# A helical minibinder against Labrys HPr

The target was an HPr family phosphocarrier protein from Labrys, or possibly one domain of it.

Target sequence: MLDMDRTLTGKALLTNTIGLHARPSVKLTQLAKRFQSTIRLALEESGPWIDAKSPVKVMRARAPKGSMLYFNVSGPDDEAALAAILALIEDKFGEE

Starting binder, 71 residues: SREEIEEMIKDIREAMKELFKKLEKLVKEIVEADNAGDKERSDRVAAEFEEIFEIYHKLLIRLEELEREMQ

This is the structural model for those sequences.
């Protein structure tokens, strides 16, 4: 049974050279949009939380290399969504 | 005055709405260029996105300042 009040959390260190610029942000948001779950990210564990499916809002974070990105995921495919997002970041958005 | 601040907020929101539409269109163009393997077009559109985003971001900062003055 899906419990919409539960939130799966995770984090990933941003190690790609340019950080969250346009192309990484587009890749992140395009991947996030493939999932039904609500996916939010933040630069601090306490927030503020940003809709990870909005490339404009993700770009606002403009997190540099070395930033820790925190994720909150809620929905029917939450584990698959979180795993995919963390893998993309660990792979440096397939750009390095 | 409060009335002047409210008018400025309305104008900035309208401008941001148009820029947001442009930014979303640029995202689609980046994705299309990437799918076509057209790296030069993808890079050029990504650069345009960055330029438009800077304008949008400046307006967002200004909007947040004005909204604080209203509280």
């Amino acid at each position: 049974m899906l419990d919409m009040d539960r939130t799966l959390t995770g984090k990933a260190l941003l190690t790609n050279t340019i950080g969250l610029h346009a192309r990484p942000s587009v890749k992140l948001t395009q991947l996030a949009k493939r999932f039904q779950s609500t996916i939010r990210l933040a630069l601090e564990e306490s927030g503020p939380w940003i809709d990870a499916k909005s490339p404009v809002k993700v770009m606002r974070a403009r997190a540099p290399k070395g930033s820790m990105l925190y994720f909150n995921v809620s929905g029917p495919d939450d584990e698959a969504a979180l795993a995919a997002i963390l893998a993309l970041i660990e792979d440096k958005f397939g750009e390095e | 005055s409060r009335e002047e601040i409210e008018e400025m907020i309305k104008d900035i929101r309208e401008a941001m709405k148009e820029l947001f539409k442009k930014l979303e269109k640029l995202v689609k163009e980046i994705v299309e260029a990437d799918n076509a393997g057209d790296k030069e077009r993808s890079d050029r559109v990504a650069a345009e996105f960055e330029e438009i985003f800077e304008i949008y971001h400046k307006l967002l900062i200004r909007l947040e300042e004005l909204e604080r003055e209203m509280q």

The target's site comprised one helical stretch bearing Ala22, Arg23, Val26 and Gln30, another bearing Pro55, Val56, Lys57, Met59 and Arg60, and the loop residues His21, Ser54 and Arg62. The binder met it with two helices.

All structures and outcomes here came from prediction, and no binding was measured. Each trial made one or two replacements in the reference, the best design up to that point, and was compared with it.

## Around the target's His21 and Arg23

Trial 1 was E50R, in the binder's second helix. Glu50 lay against the target's Ala22 and hydrogen-bonded to its backbone and to His21. The variant ranked lower, and no reliable pose emerged. Arginine probably could not replace the carboxylate as a hydrogen-bond acceptor, and it brought positive charge to an arginine-rich surface.

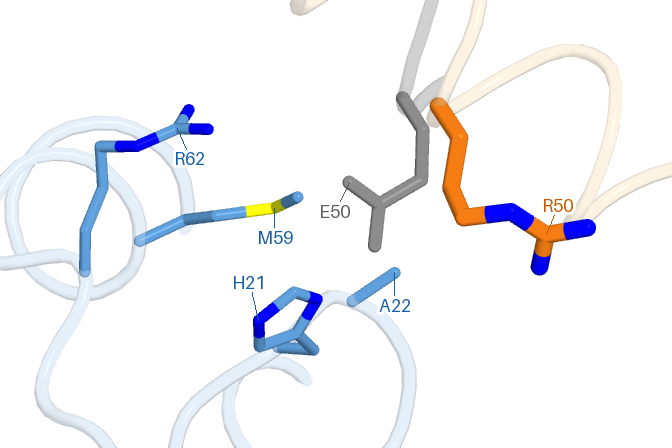
E50R near the target's His21, Ala22, Met59 and Arg62, with the old side chain gray, the new one orange and target residues blue. Throughout, dashed lines are the polar contacts of just the one model drawn; only those that persist from model to model count as bonds in the text.

Trial 2 combined D34E+A46E. Asp34, in the first helix, formed a salt bridge with the target's Arg23, while Ala46, in the second, only grazed Ala22 and Arg23. The predicted loss was large, and the binder's placement became uncertain. Acids should suit an arginine, so the longer side chains may have been the problem, though either could have been responsible.

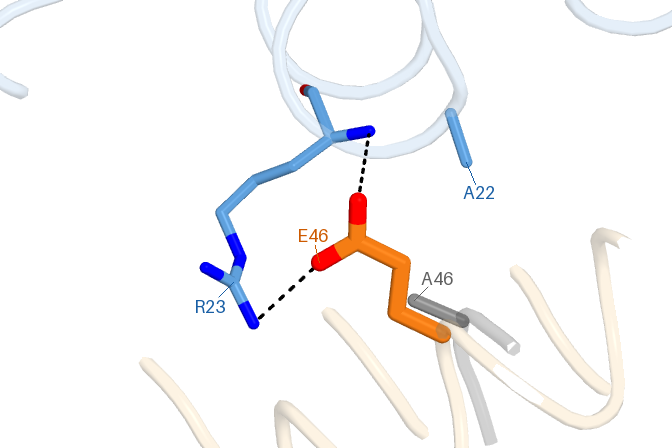
A46E beside the target's Ala22 and Arg23.

Trial 3, E50F, put an aromatic ring where the glutamate bonded to His21 and the Ala22 backbone. It ranked far lower, with no dependable pose. Since phenylalanine is uncharged, the likely need here was for the hydrogen bonds themselves, beyond simply avoiding positive charge.

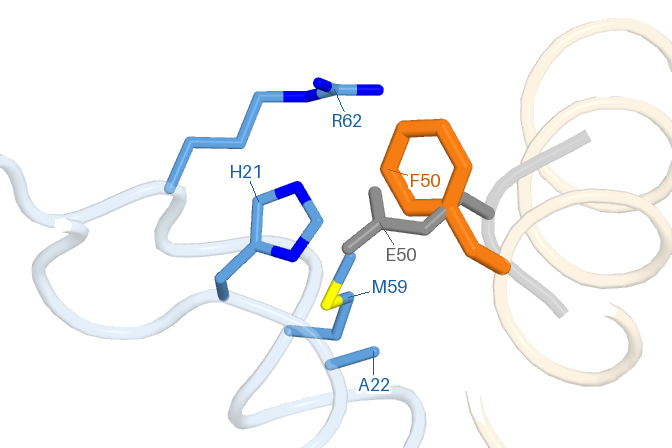
E50F with the target's His21, Ala22, Met59 and Arg62.

## The hydrophobic face

In trial 4, I30F+F53R, the binder gave up Ile30, which rested on the target's Val26, and Phe53, which lay across Met59, Arg60 and Arg62. A large predicted loss followed, and the complex could not be modelled with confidence. Arg53 may have been repelled by the target's arginines, or Phe30 may have crowded Val26.

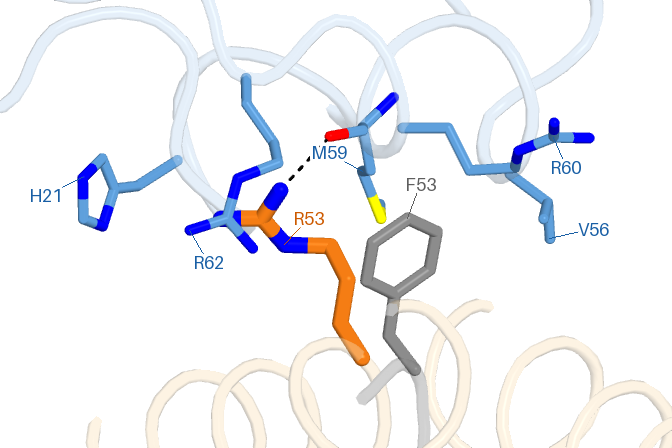
F53R among the target's His21, Val56, Met59, Arg60 and Arg62.

Trial 5 was F20R+E64M. Phe20, in the first helix, touched the target's Val56, and Glu64, in the second, had no persistent partner on the target. The ranking was essentially unchanged. Neither new residue held a contact, which suggested that the packing of Phe20 was dispensable.

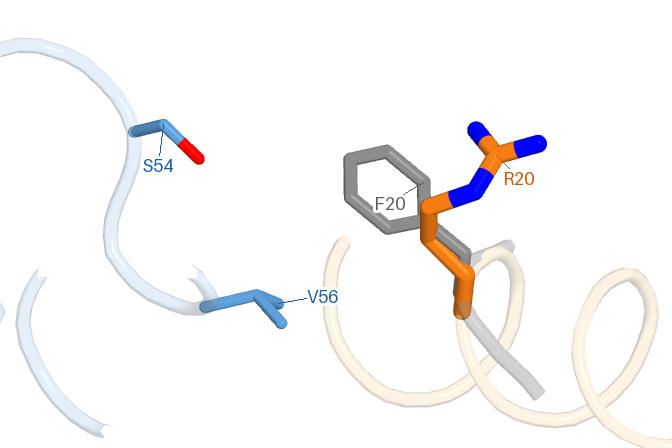
F20R near the target's Ser54 and Val56.

Trial 6, V27I+F49L, altered both helices. Val27 sat against the target's Val26 and Pro55, and Phe49 against Ala22 and Met59. This pair gave a predicted gain and became the reference. Both new residues kept the old partners, so the contacts did not explain the gain, although one or both aliphatic side chains may have fitted more comfortably.

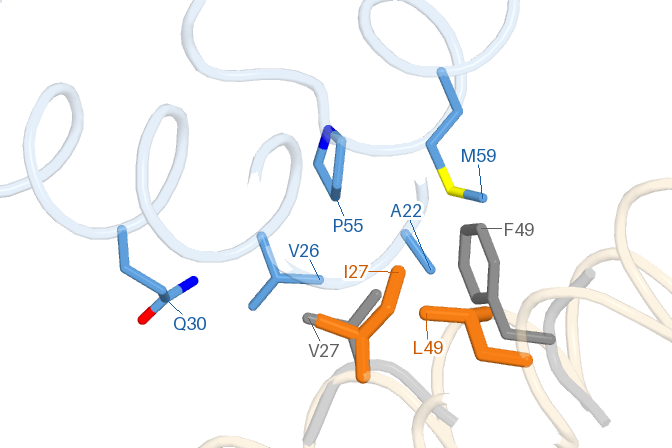
V27I+F49L against the target's Ala22, Val26, Gln30, Pro55 and Met59.

## The hydrophobic face and its polar border

Trial 7, I27L+E50S, changed the isoleucine on the target's Val26 and Pro55 along with the glutamate at His21 and Ala22. It ranked far below the reference. Leu27 retained only Pro55, Ser50 merely brushed Ala22, and the binder's Leu23 came off Val56. Serine was probably too short to make the glutamate's hydrogen bonds, though a contribution from Leu27 could not be excluded.

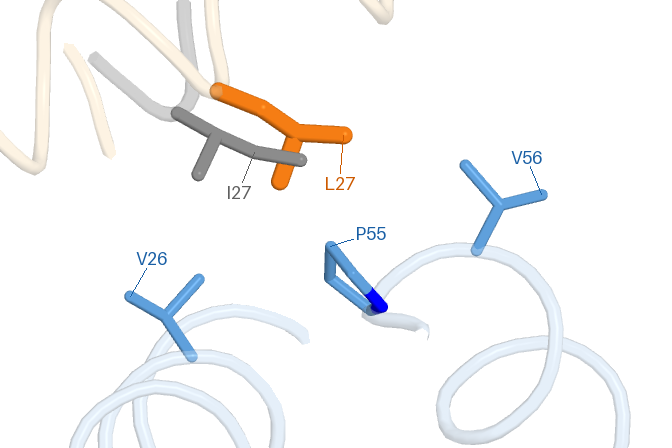
I27L with the target's Val26, Pro55 and Val56.

Trial 8 introduced S42F+E54D into the second helix. Ser42 hydrogen-bonded to the target's Arg23, including through backbone, and Glu54 formed a salt bridge with Arg62. The result was a large predicted loss, without a trustworthy pose. Phenylalanine lacks the hydroxyl and could have obstructed Arg23, while aspartate might have fallen short of Arg62.

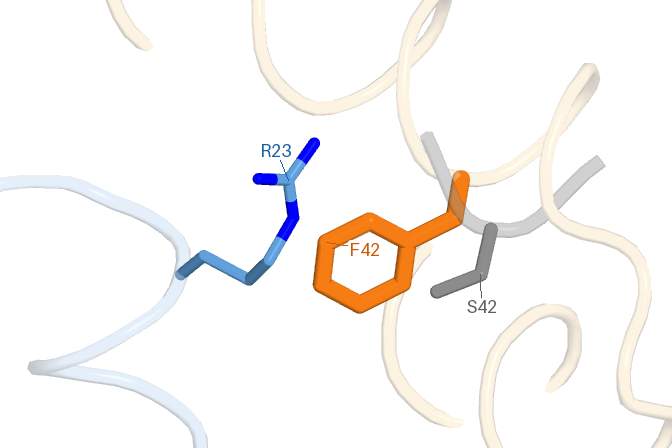
S42F next to the target's Arg23.

Trial 9, L49V, shortened the leucine that met the target's Ala22 and Met59. It ranked about level with the reference, and Leu49 stayed. Valine reached the same partners, although the backbone hydrogen bond between the binder's Ser42 and Arg23 disappeared. This spot seemed to accept nonpolar side chains of several sizes.

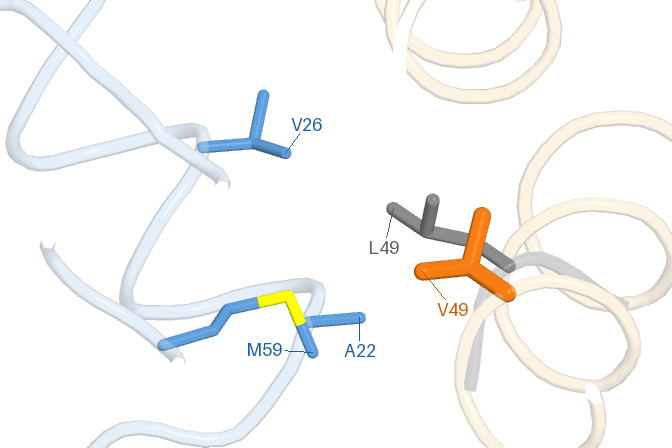
L49V with the target's Ala22, Val26 and Met59.

Trial 10 was S42A+F53L, replacing the serine bonded to the target's Arg23 and the ring that now covered Met59 and Arg60. The design ranked much lower. Ala42 touched Arg23 without hydrogen bonding, and Leu53 kept only Met59. New contacts from the binder's Ala46 to Arg23 and His57 to Arg60 apparently did not make up for the missing hydroxyl, the missing ring, or both.

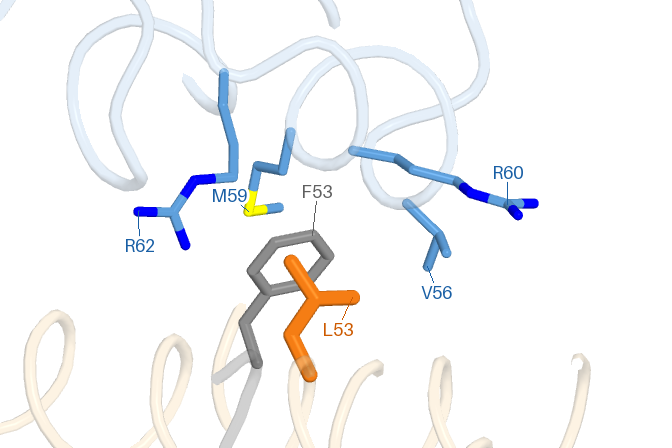
F53L near the target's Val56, Met59, Arg60 and Arg62.

In trial 11, I27M+A46D, the old residues were the isoleucine on the target's Val26 and Pro55 and the alanine just within reach of Ala22 and Arg23. There was no clear predicted gain or loss, and the pair was not kept. Met27 held the same partners, while Asp46 leaned on Arg23 and hydrogen-bonded to its backbone and to His21.

Elsewhere, the binder's Asp34 switched its salt bridge from Arg23 to Lys27, Glu50 gained one with Arg62, and Ile30 reached Arg23. The binder's Leu23 and Val31 lost Val56 and Gln30, respectively. The added polar contacts and the lost packing may have cancelled out.

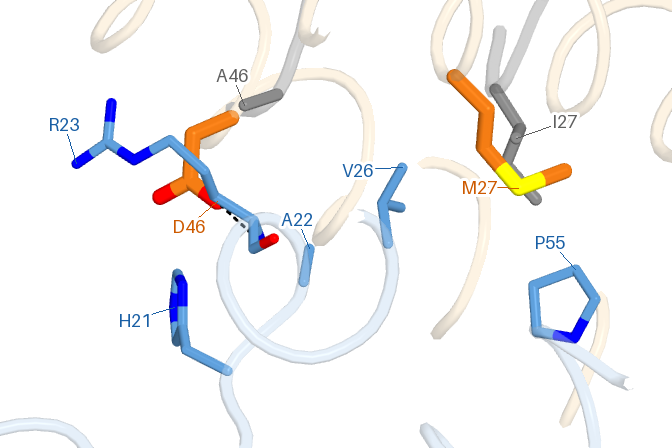
I27M+A46D with the target's His21, Ala22, Arg23, Val26 and Pro55.

Trial 12, E50H+F53M, exchanged the glutamate at the target's His21 and Ala22 and the phenylalanine on Met59 and Arg60. The predicted loss was large. His50 made only glancing contact with His21, whereas Met53 kept both partners, and the binder's Ile27 and Tyr56 picked up Met59 and Arg60, respectively. The lost hydrogen bonds were the likelier cause, given the single replacements at position 50, but Met53 was not tested alone.

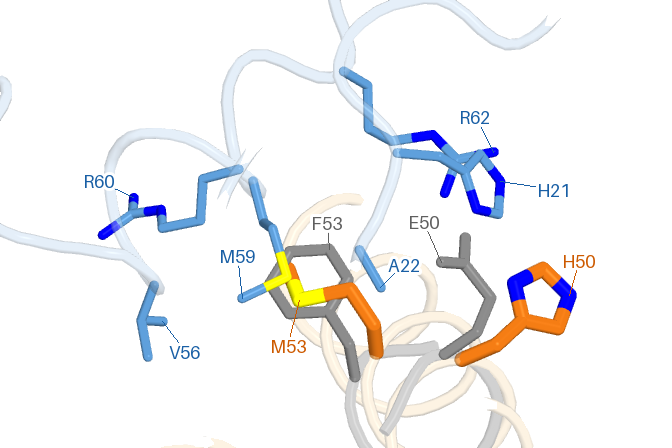
E50H+F53M with the target's His21, Ala22, Val56, Met59, Arg60 and Arg62.

## Along the helix from Ala22 to Gln30

Trial 13, V31I, enlarged a first-helix valine that touched the target's Gln30. The ranking hardly moved, and the replacement was not retained. Ile31 reached Val26 as well, but extra nonpolar contact at this end of the site seemed to add little.

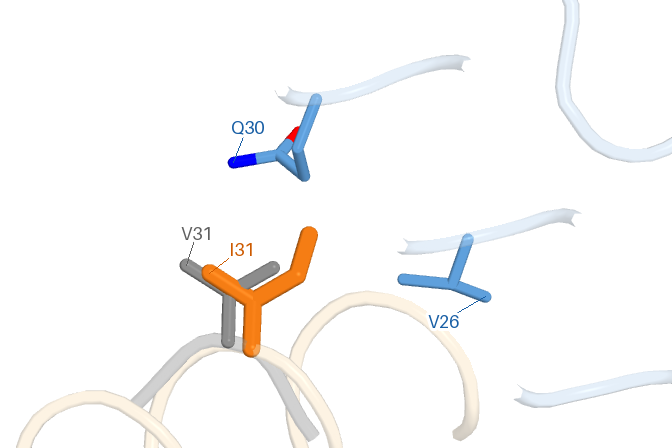
V31I beside the target's Val26 and Gln30.

Trial 14 was A46N, at the alanine that skimmed the target's Ala22 and Arg23. It ranked higher and became the reference. Asn46 packed against Arg23 and hydrogen-bonded to its backbone. The binder's Ile30 also met Arg23, while Asp34 lost its salt bridge.

A short polar side chain probably filled space that alanine had left open. Asp46 had made similar contacts without a net gain, but it came with Met27, so charge could not be singled out as the difference.

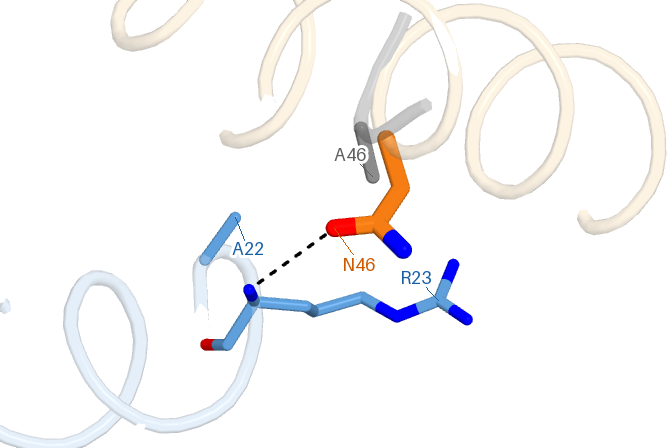
A46N against the target's Ala22 and Arg23.

## From Pro55 to Arg62

Trial 15 paired I27A+H57Y. Ile27 lay on the target's Val26 and Pro55, and His57, in the second helix, on Arg62. The outcome was a predicted gain, and both replacements entered the reference. Ala27 touched only Pro55, and Tyr57 stayed on Arg62.

The binder's Phe20 gained Lys57, Tyr56 packed against and hydrogen-bonded to Arg60, and Ile30 left Arg23. The smaller residue may have let the helices settle differently, or the tyrosine ring may have suited the arginine better, but the trial did not separate these possibilities.

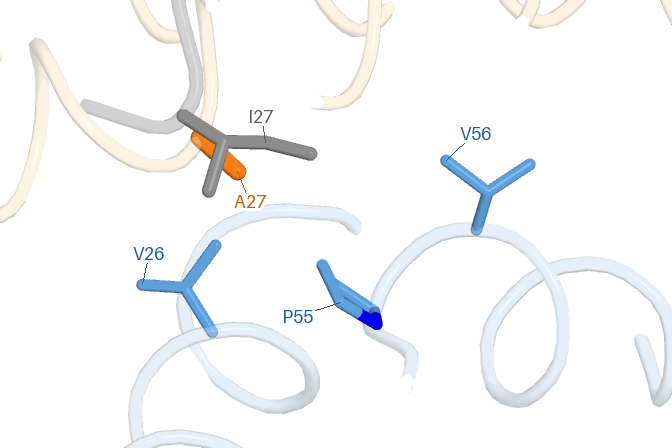
I27A with the target's Val26, Pro55 and Val56.

Trial 16, L49E+E54D, replaced the leucine on the target's Ala22 and Met59 and the glutamate paired with Arg62. The variant ranked far lower and had no convincing pose. Burying a carboxylate against a nonpolar patch was plausibly costly. However, Asp54 had now appeared in both this loss and that of trial 8, so its shorter reach also remained suspect.

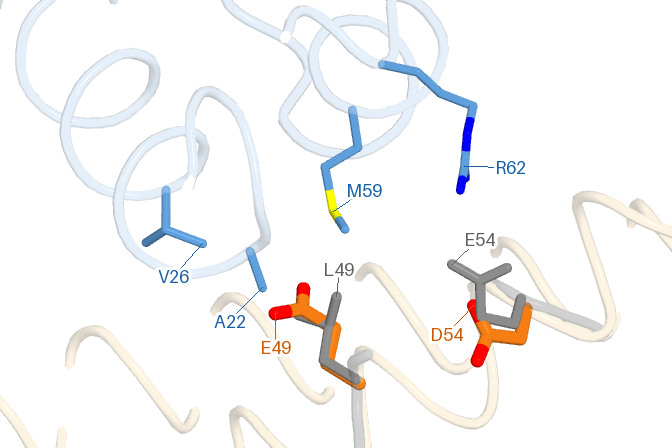
L49E+E54D laid onto the earlier design's pose, near the target's Ala22, Val26, Met59 and Arg62.

## What the target asks of a binder

The best design came from trial 15 and carried V27A+A46N+F49L+H57Y relative to the start. It ranked far above the starting binder, with a confidently predicted interface.

Its sequence: SREEIEEMIKDIREAMKELFKKLEKLAKEIVEADNAGDKERSDRVNAELEEIFEIYYKLLIRLEELEREMQ

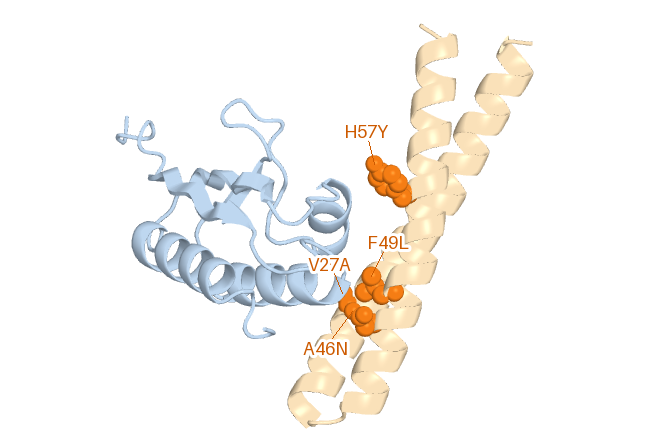
The whole final complex, with the target pale blue, the binder pale orange and side chains that differ from the start as orange spheres.

The predictions favored a nonpolar center bordered by precisely placed polar groups. The clearest preference was for the binder's Glu50, accepting hydrogen bonds at the target's His21 and Ala22 backbone. Around the target's Arg23, they favored a short amide at position 46, alongside Ser42 and the untested Asp43 salt bridge.

On the target's Ala22 and Met59, position 49 suited leucine or valine. The binder's Phe53, Tyr56 and Tyr57 laid aromatic rings along Met59, Arg60 and Arg62, with Glu54 pairing with Arg62. The case for keeping Ser42, Phe53 and Glu54 rested on paired replacements only.

The first helix appeared more forgiving. Leu23 and Ile30 covered the target's Val56 and Val26, position 27 needed no more than alanine in the company of Tyr57, and positions 20 and 31 tolerated change.

Above all, the predictions argued against replacing Glu50. Less directly, they disfavored charge at positions 49 and 53, glutamates at 34 and 46 together, loss of the Ser42 hydroxyl, and a shorter acid at 54.